User: The target is a SAM domain-containing protein from Timema.
Target sequence: MQLAPRPHLNIPQWLNILELEQYGAVFQHLQGVEDLLSFSEADIKDLGVKNSAHRARIVSSLVALRTKYDKSKIILSCYVVHLGDSQIPASVA
Starting antibody Fv, with heavy (HC) and light (LC) chains each numbered sequentially: VH: QVQLQESGAELVRPGASVKLSCKASGYTSTSLDSNWVKQRPGQGLEWIGNIIARLNSINYNQKFKDKATLTVDKSSNTAYIQLSSPTSEDSAVYYCTRFFDDTDYWGQGTTLTVSA VL: DIQLTQSPALMSASPGEKVTMTCSASSSVDDVYWYQQKPRSSPKPWIYLTSDLASGVPARFSGSGSGTSYSLTISSMEAEDAATYYCQQEDWVPFTFGGGTKLELK

The predicted pose of the binder on its target:
């Protein structure tokens, strides 16, 4: 069993994987990639990411992470409901 | 249709703090992602900084970190730049710019003159 | 900081001449932007993302380049093209502009 989903991927590490470290200043105050999981390409554009190839890399990564994160939240929710105890799904900080 | 309206020309004494504004009209987004650019007479362009209001991200060119303060008022869709302790070197045209719908919009510029 | 060096600082061209000006970056960037500025006017976006002409820009303009070397070309000079042209990078904070190329009608 995978333990509780890991609440965040470090923003600098995420940008390094995408080769988009130039956008560090855009995201510098976020705690983790979880804060971006609902962002669309239009949302990323509105943050000032003018290069469409860069937006494509960001959005593709967020879609994949969103899918993984949602599956992990479902498992945690089922676990919490099934046990009925005070365990609360981990939050992103 | 989208317009950035900057505040009018200012003449100030040295040291008298001044605050310039940039109001967006015809703009339906609540995002206030704004840049400020300085141009001294007959000189080139210098980026002062930006604010990405949705993320509470404010970035300054280090040259202007102790000179400029960027803020936004989301309710009025207005961006501001405040210049502390102005000197003659701060006499310039100040532009606000925003990127929206694949277009860079530029305000008309505000001329600031700091008297001798 | 990424320094953008534009060359030449000043140039003249007669109507019909081909014009090329350059923008050199101190380190690699993915794209540059170009602006046209006429006296007493704000800069106007001219070329996005190295080569994409802004709305209303005549087809005689083109942009190219990659890495540290970028250029703006006018295939055939017209009187209205006399202006100062600036390049800009937005890959790395602080965003920086080149010093400008002033293009005069000969």
């Amino acid at each position: 069993m995978q333990l509780a989903p890991r609440p965040h991927l470090n923003i600098p590490q995420w940008l390094n994987i995408l080769e988009l470290e130039q956008y560090g200043a855009v995201f510098q105050h976020l705690q983790g990639v979880e804060d971006l999981l609902s962002f669309s390409e239009a949302d990323i554009k509105d943050l000032g990411v003018k290069n469409s190839a860069h937006r494509a890399r960001i959005v593709s990564s967020l879609v994949a992470l969103r899918t993984k994160y949602d599956k992990s939240k479902i498992i945690l929710s089922c676990y919490v409901v099934h046990l009925g105890d005070s365990q609360i799904p981990a939050s992103v900080a | 249709q989208v317009q950035l309206q900057e505040s009018g020309a200012e003449l100030v004494r040295p040291g008298a703090s001044v605050k310039l504004s940039c109001k967006a009209s015809g703009y339906t987004s609540t995002s206030l992602d704004s840049n400020w650019v300085k141009q001294r007479p007959g000189q080139g362009l210098e980026w002062i900084g930006n604010i990405i209001a949705r993320l509470n991200s404010i970035n300054y060119n280090q040259k202007f970190k102790d000179k400029a303060t960027l803020t936004v008022d989301k309710s009025s869709n207005t961006a501001y730049i405040q210049l502390s302790s102005p000197t003659s070197e701060d006499s310039a045209v100040y532009y606000c710019t925003r990127f929206f719908d694949d277009t860079d919009y530029w305000g008309q510029g505000t001329t600031l003159t700091v008297s001798a | 900081d990424i320094q953008l060096t534009q060359s030449p600082a000043l140039m003249s061209a007669s109507p019909g001449e081909k014009v090329t000006m350059t923008c050199s970056a101190s380190s690699s960037v993915d794209d540059v932007y170009w602006y046209q500025q006429k006296p007493r006017s704000s800069p106007k976006p001219w070329i996005y993302l190295t080569s994409d002409l802004a709305s209303g820009v005549p087809a005689r303009f083109s942009g190219s380049g990659s890495g540290t070397s970028y250029s703006l070309t006018i295939s055939s000079m017209e009187a209205e093209d006399a202006a100062t042209y600036y390049c800009q990078q937005e890959d790395w904070v602080p965003f920086t502009f080149g010093g400008g190329t002033k293009l005069e009608l000969k």

Expert: All structures and binding outcomes here are computed, and none is measured.

User: What happens with serine in place of HC Phe99, which packs against target Lys45 and Lys50?

Expert: Predicted affinity is far lower, so the starting sequence remains the working design. No reliable binding pose emerges. Serine is probably too small and polar to support the lysines' hydrocarbon stems as the ring does.

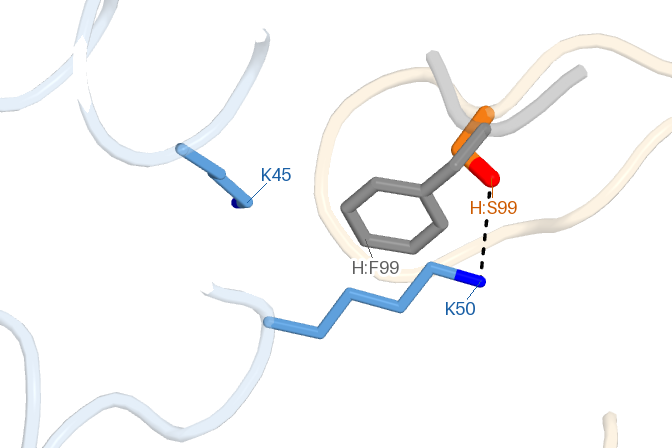
Serine in place of HC Phe99 near target Lys45 and Lys50, with the old side chain gray, the new one orange and target residues blue. Each close-up shows one of several predicted models, with close polar atoms joined by dashes; the description keeps to bonds found in a majority of the models.

User: Next come threonine in place of HC Arg54, phenylalanine in place of HC Asp104 and valine in place of LC Leu49. Arg54 pairs with target Asp43 and contacts Phe39 and Leu47, Asp104 pairs with target Lys50, and Leu49 touches Lys50 and Asn51.

Expert: This variant underperforms badly in silico and is dropped. Its placement on the target is uncertain. Losing the salt bridges is a plausible cause, though the mutations cannot be judged separately.

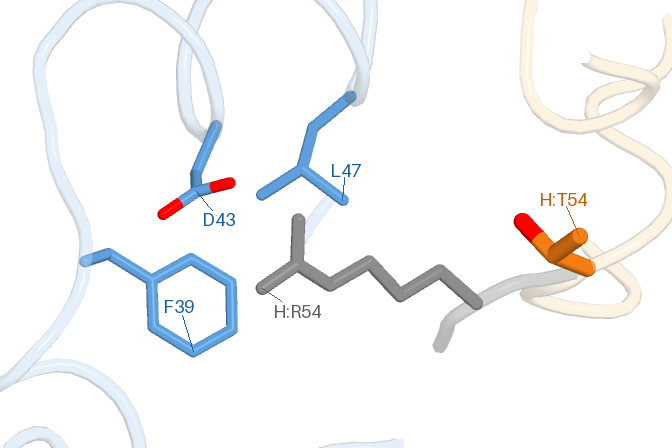
Threonine in place of HC Arg54, with target Phe39, Asp43 and Leu47.

User: And glycine in place of LC Val93, which rests against target Ala25?

Expert: That is expected to reduce affinity greatly, so valine stays. The model finds no convincing pose. Glycine offers no side chain to Ala25 and may also loosen CDR-L3.

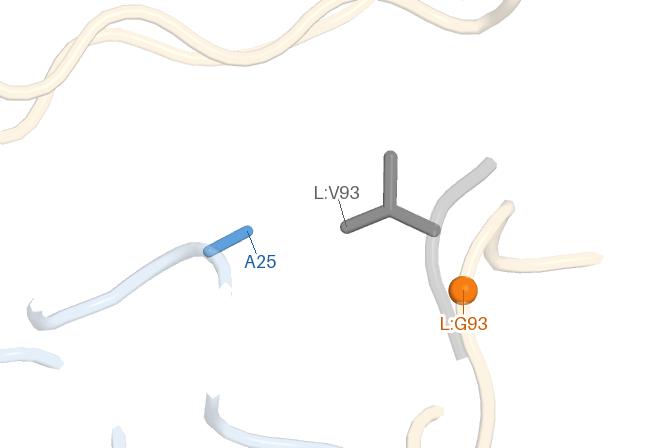
Glycine in place of LC Val93, beside target Ala25.

User: What about glutamate in place of LC Ala54, which has no stable target contact?

Expert: Predicted affinity is higher, and this becomes the working design. Glutamate makes no stable contact either. Elsewhere, HC Ser31 now meets target Asp46, while HC Arg54 leaves target Leu47. These shifts do not clearly explain the gain.

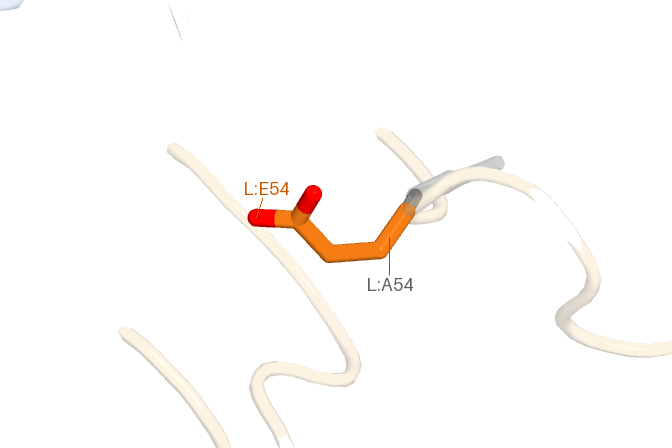
Glutamate in place of LC Ala54, with no target residue near enough to show.

User: Consider valine in place of HC Leu55, glutamate in place of HC Phe99 and histidine in place of LC Leu49. Leu55 nestles among target Val26, Phe27, Phe39 and Leu47, Phe99 meets target Lys45 and Lys50, and Leu49 touches Asn51.

Expert: The combination is expected to reduce affinity sharply and is discarded. No dependable pose results. Valine may underfill the hydrophobic patch, and glutamate's charge may not make up for the missing ring.

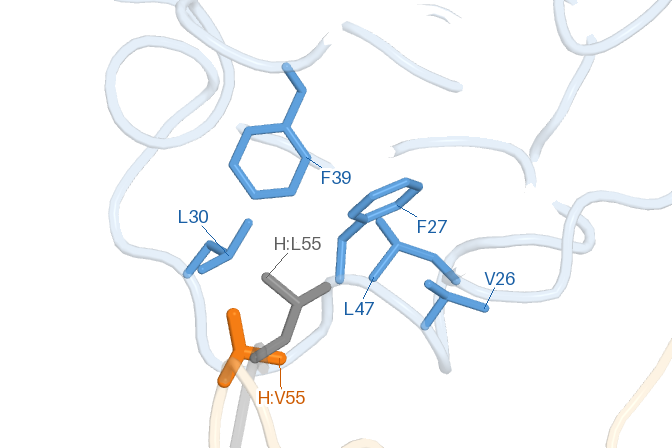
Valine in place of HC Leu55, overlaid on the earlier design's pose, with target Val26, Phe27, Leu30, Phe39 and Leu47.

User: How about asparagine in place of HC Asp33 and tyrosine in place of HC Phe100? Both old residues graze target Asp46, and Asp33 also brushes Gly48.

Expert: The pair outperforms the working design in silico, and both mutations are kept. Asn33 hydrogen-bonds to the target's Leu47 backbone, while Tyr100 has no lasting contact. HC Ser29 and Ser31 gain hydrogen bonds to target Asp46. Removing a negative charge near Asp46 may let CDR-H1 settle there, although tyrosine could contribute too.

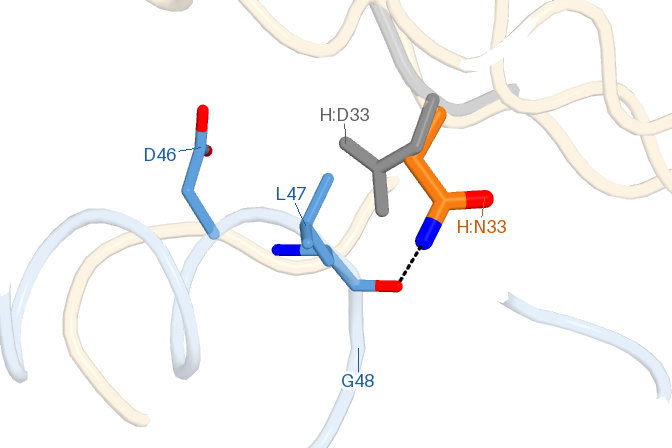
Asparagine in place of HC Asp33, with target Asp46, Leu47 and Gly48.

User: Suppose we put arginine in place of HC Ser29 and phenylalanine in place of HC Ser57. The serines hydrogen-bond to target Asp46 and the Ala25 backbone, respectively.

Expert: Predicted affinity is much lower, so both serines stay. Arg29 forms a salt bridge with Asp46 and Phe57 lies against target His29 and Leu30, but HC Ser31 loses its hydrogen bonds to Asp46. The added bulk may displace the close polar fit.

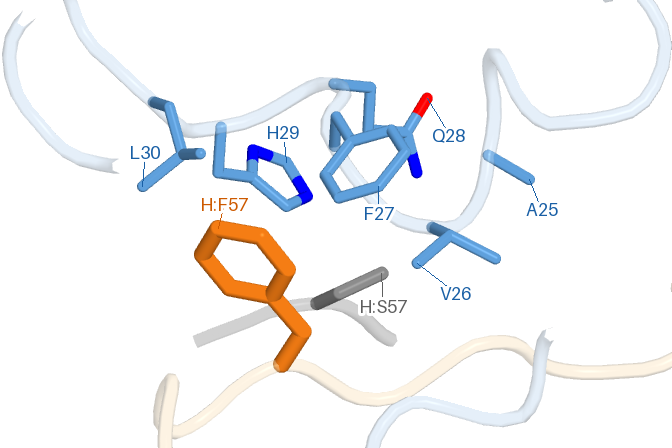
Phenylalanine in place of HC Ser57, with target Ala25 through Leu30.

User: What of histidine in place of HC Leu55, tryptophan in place of HC Ser57 and lysine in place of HC Phe99? The originals meet the target's hydrophobic patch, Ala25 backbone and lysines, respectively.

Expert: In silico it underperforms by a wide margin and is set aside. No pose is trustworthy. Histidine may be too polar for the patch, tryptophan too large, and lysine repelled by the target's own lysines.

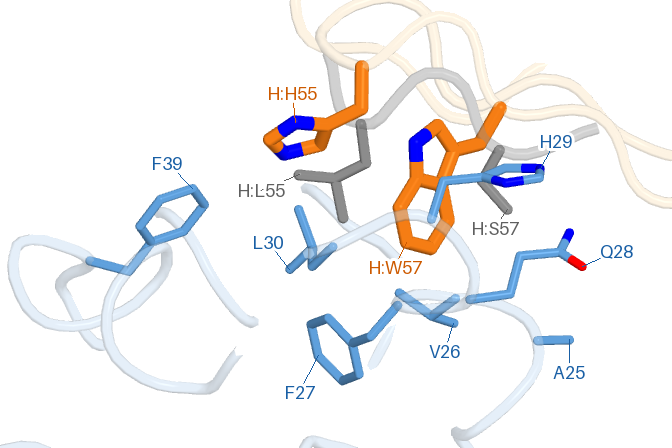
Tryptophan in place of HC Ser57 and histidine in place of HC Leu55, overlaid on the earlier design's pose, with target Ala25 through Leu30 and Phe39.

User: Now take phenylalanine in place of HC Asn59 and isoleucine in place of HC Phe99. Asn59 hydrogen-bonds to target Gln28 and the Ala25 backbone, and Phe99 still meets the lysines.

Expert: Together they are expected to reduce affinity severely, and neither is kept. The binding geometry is unresolved. Phenylalanine cannot make asparagine's hydrogen bonds, and isoleucine lacks a flat aromatic face, so either could be responsible.

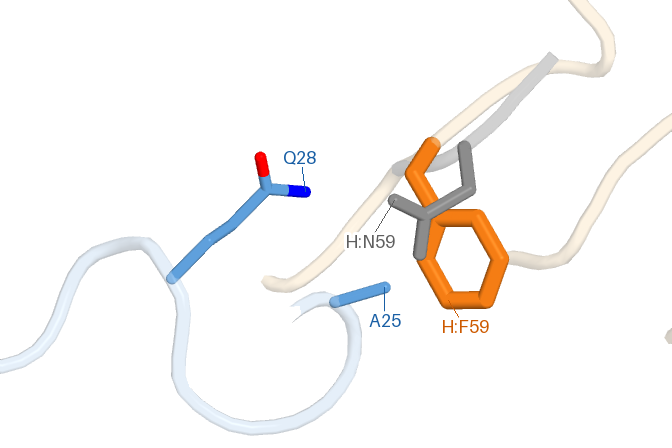
Phenylalanine in place of HC Asn59, overlaid on the earlier design's pose, with target Ala25 and Gln28.

User: What follows from tyrosine in place of HC Ser29 and serine in place of LC Trp92? Ser29 bonds to target Asp46, and Trp92 lies against Glu21 and Gln22.

Expert: Predicted affinity is lower, leaving the working design unchanged. Tyr29 merely packs against Asp46, Ser92 makes no stable contact, and HC Ser31 loses packing and a backbone hydrogen bond. Both sites probably fit less closely.

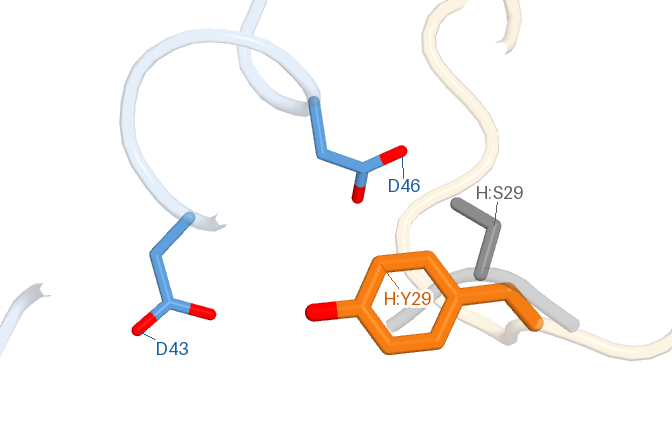
Tyrosine in place of HC Ser29, with target Asp43 and Asp46.

User: And tyrosine in place of LC Phe95, which has no consistent target contact?

Expert: Predicted affinity is about the same, and phenylalanine stays. Tyrosine likewise finds no partner on the target. HC Ser31 loses its backbone hydrogen bond to target Asp46, apparently at little cost.

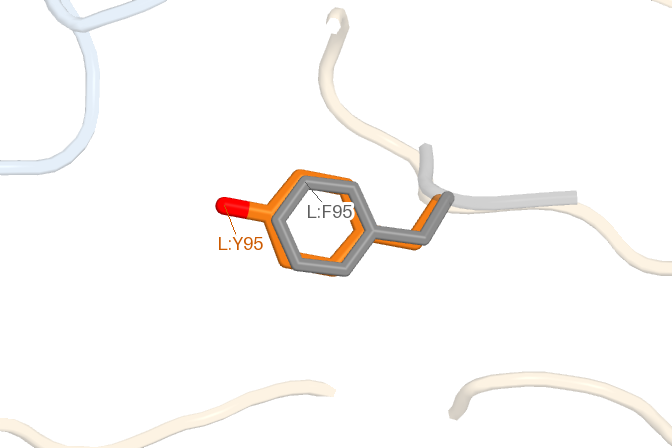
Tyrosine in place of LC Phe95, with no target residue within drawing range.

User: Next are threonine in place of HC Ser34, glycine in place of HC Asn56 and phenylalanine in place of LC Tyr48. Asn56 skims target His29, and the others make no stable contact.

Expert: This set is expected to enhance affinity and joins the working design. Framework residue Phe48 now packs against target Lys50. Thr34 still has no stable contact, Gly56 still skims His29, and HC Ser57 loses its bond to the target's Ala25 backbone. Extra packing around Lys50 may help, but no mutation is tested alone.

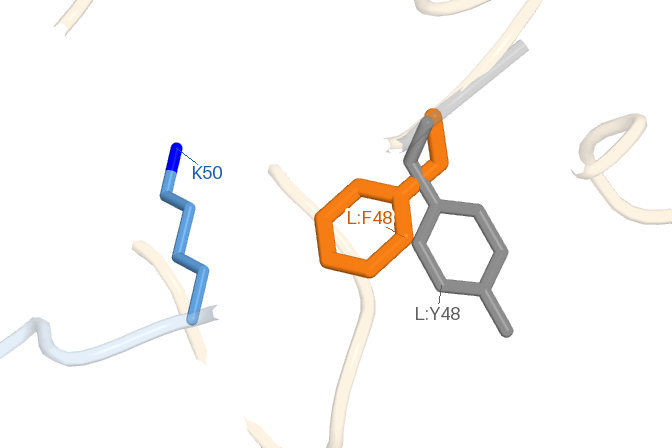
Phenylalanine in place of LC Tyr48, beside target Lys50.

User: How does tyrosine in place of HC Ser29 fare with proline in place of HC Leu55? The old residues contact target Asp46 and the hydrophobic patch, respectively.

Expert: It underperforms heavily in silico and is not adopted. Tyr29 has no stable contact, Pro55 packs only against target Leu30, and HC Thr30 and Ser31 lose backbone hydrogen bonds to Asp46. Emptying the patch and disturbing CDR-H1 may both matter.

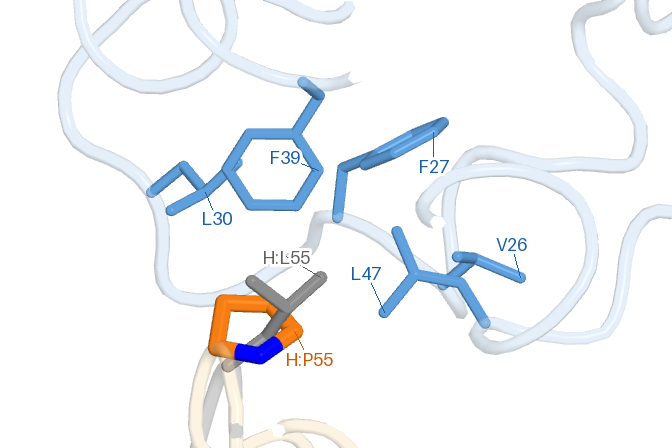
Proline in place of HC Leu55, with target Val26, Phe27, Leu30, Phe39 and Leu47.

User: What about tyrosine in place of HC Thr30, whose backbone and side chain both hydrogen-bond to target Asp46?

Expert: Little change in affinity is expected, so threonine remains. Tyr30 keeps the backbone bond, while HC Phe99 loses contact with target Lys45. The backbone seems to matter more than the side chain at position 30.

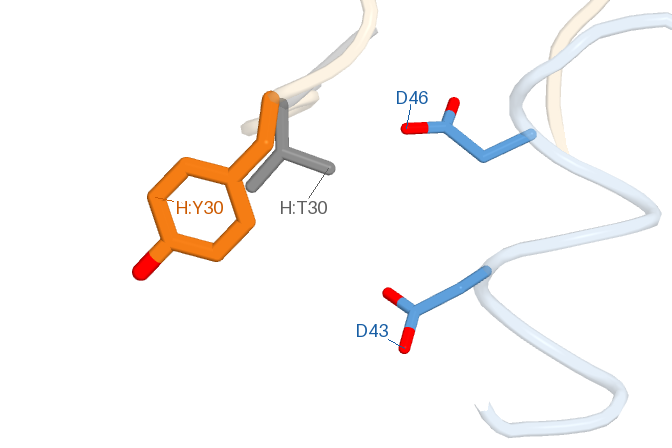
Tyrosine in place of HC Thr30, with target Asp43 and Asp46.

User: Consider threonine in place of HC Ile52 and arginine in place of LC Tyr33. These currently pack against target Val26 and Lys50, respectively.

Expert: Predicted affinity is lower, and both are left out. Thr52 shifts to target Asp46, bonding to its backbone, and Arg33 puts a positive charge near Lys50. HC Arg54 gains a salt bridge to Asp46, but HC Ser29, Thr30 and Ser31 lose hydrogen bonds there. Repulsion and lost packing probably outweigh the new contacts.

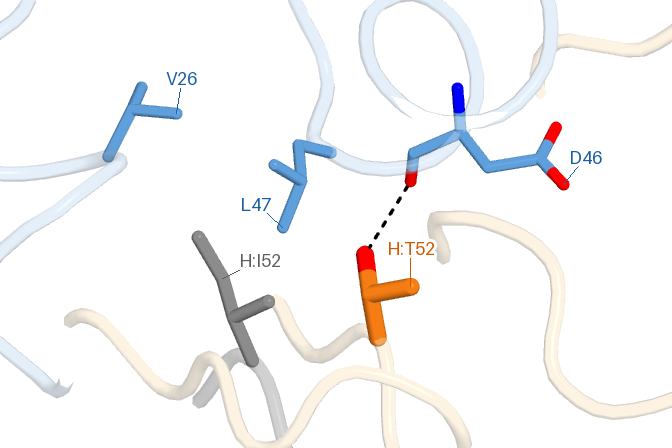
Threonine in place of HC Ile52, with target Val26, Asp46 and Leu47.

User: And threonine in place of HC Ser29 with glutamate in place of HC Asp102? Ser29 bonds to target Asp46, and Asp102 pairs with Lys45.

Expert: The variant performs about equally in silico, so the working design stands. Thr29 preserves the hydrogen bond, and Glu102 pairs with target Lys45 and Arg55. HC Asp101 also engages Lys45, while HC Phe99 loses it. These conservative changes seem to trade comparable interactions.

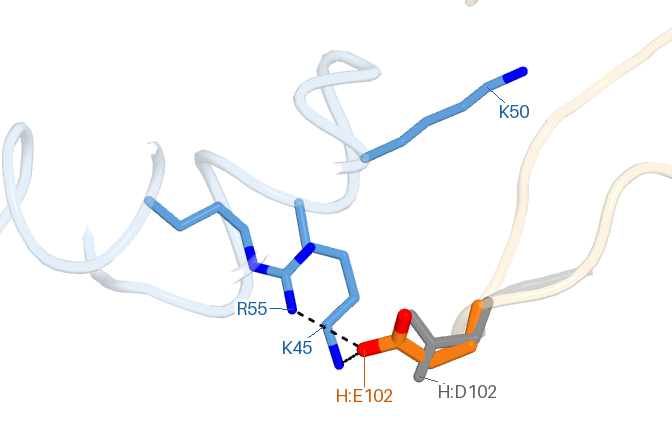
Glutamate in place of HC Asp102, with target Lys45, Lys50 and Arg55.

User: Which design is best overall?

Expert: The working design, with far higher predicted affinity than the start and a confidently modelled interface. It carries HC Asn33, Thr34, Gly56 and Tyr100, plus LC Phe48 and Glu54.
Final sequence: VH: QVQLQESGAELVRPGASVKLSCKASGYTSTSLNTNWVKQRPGQGLEWIGNIIARLGSINYNQKFKDKATLTVDKSSNTAYIQLSSPTSEDSAVYYCTRFYDDTDYWGQGTTLTVSA VL: DIQLTQSPALMSASPGEKVTMTCSASSSVDDVYWYQQKPRSSPKPWIFLTSDLESGVPARFSGSGSGTSYSLTISSMEAEDAATYYCQQEDWVPFTFGGGTKLELK

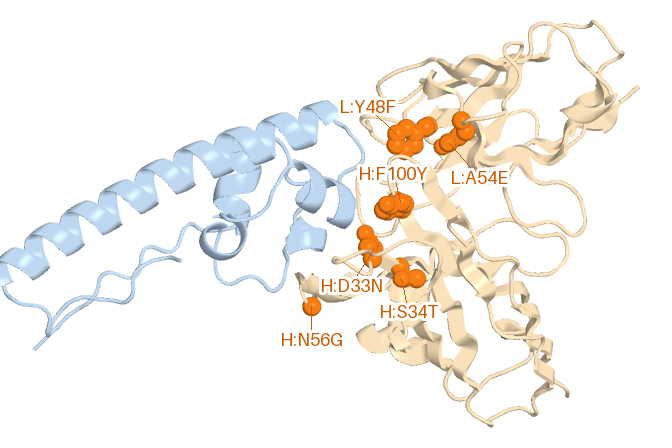
The final complex, with the target pale blue, the binder pale orange and side chains that differ from the start as orange spheres.

User: What does this target want from a binder?

Expert: The predictions favor surrounding target Lys45 and Lys50 with rings (HC Phe99, LC Tyr33 and Phe48) and acids (HC Asp102 and Asp104, LC Glu90). Around target Asp46 and Leu47, they favor neutral hydrogen-bonding residues: serine or threonine at HC 29, along with HC Ser31 and Asn33. HC 30 tolerates a larger side chain.

The target's Val26, Phe27, Phe39 and Leu47 patch suits hydrophobic HC Leu55 and Ile52, with HC Arg54 pairing with nearby Asp43. Along target Glu21 to Gln28, the models favor packing from LC Val93 and Trp92 and hydrogen bonds from HC Ser57 and Asn59.

They disfavor serine at HC 99 and glycine at LC 93, each tested alone. Less certainly, since the mutations come in groups, they argue against replacing HC Leu55, adding bulk at HC 29, 57 or 59, and placing positive charge beside target Lys50.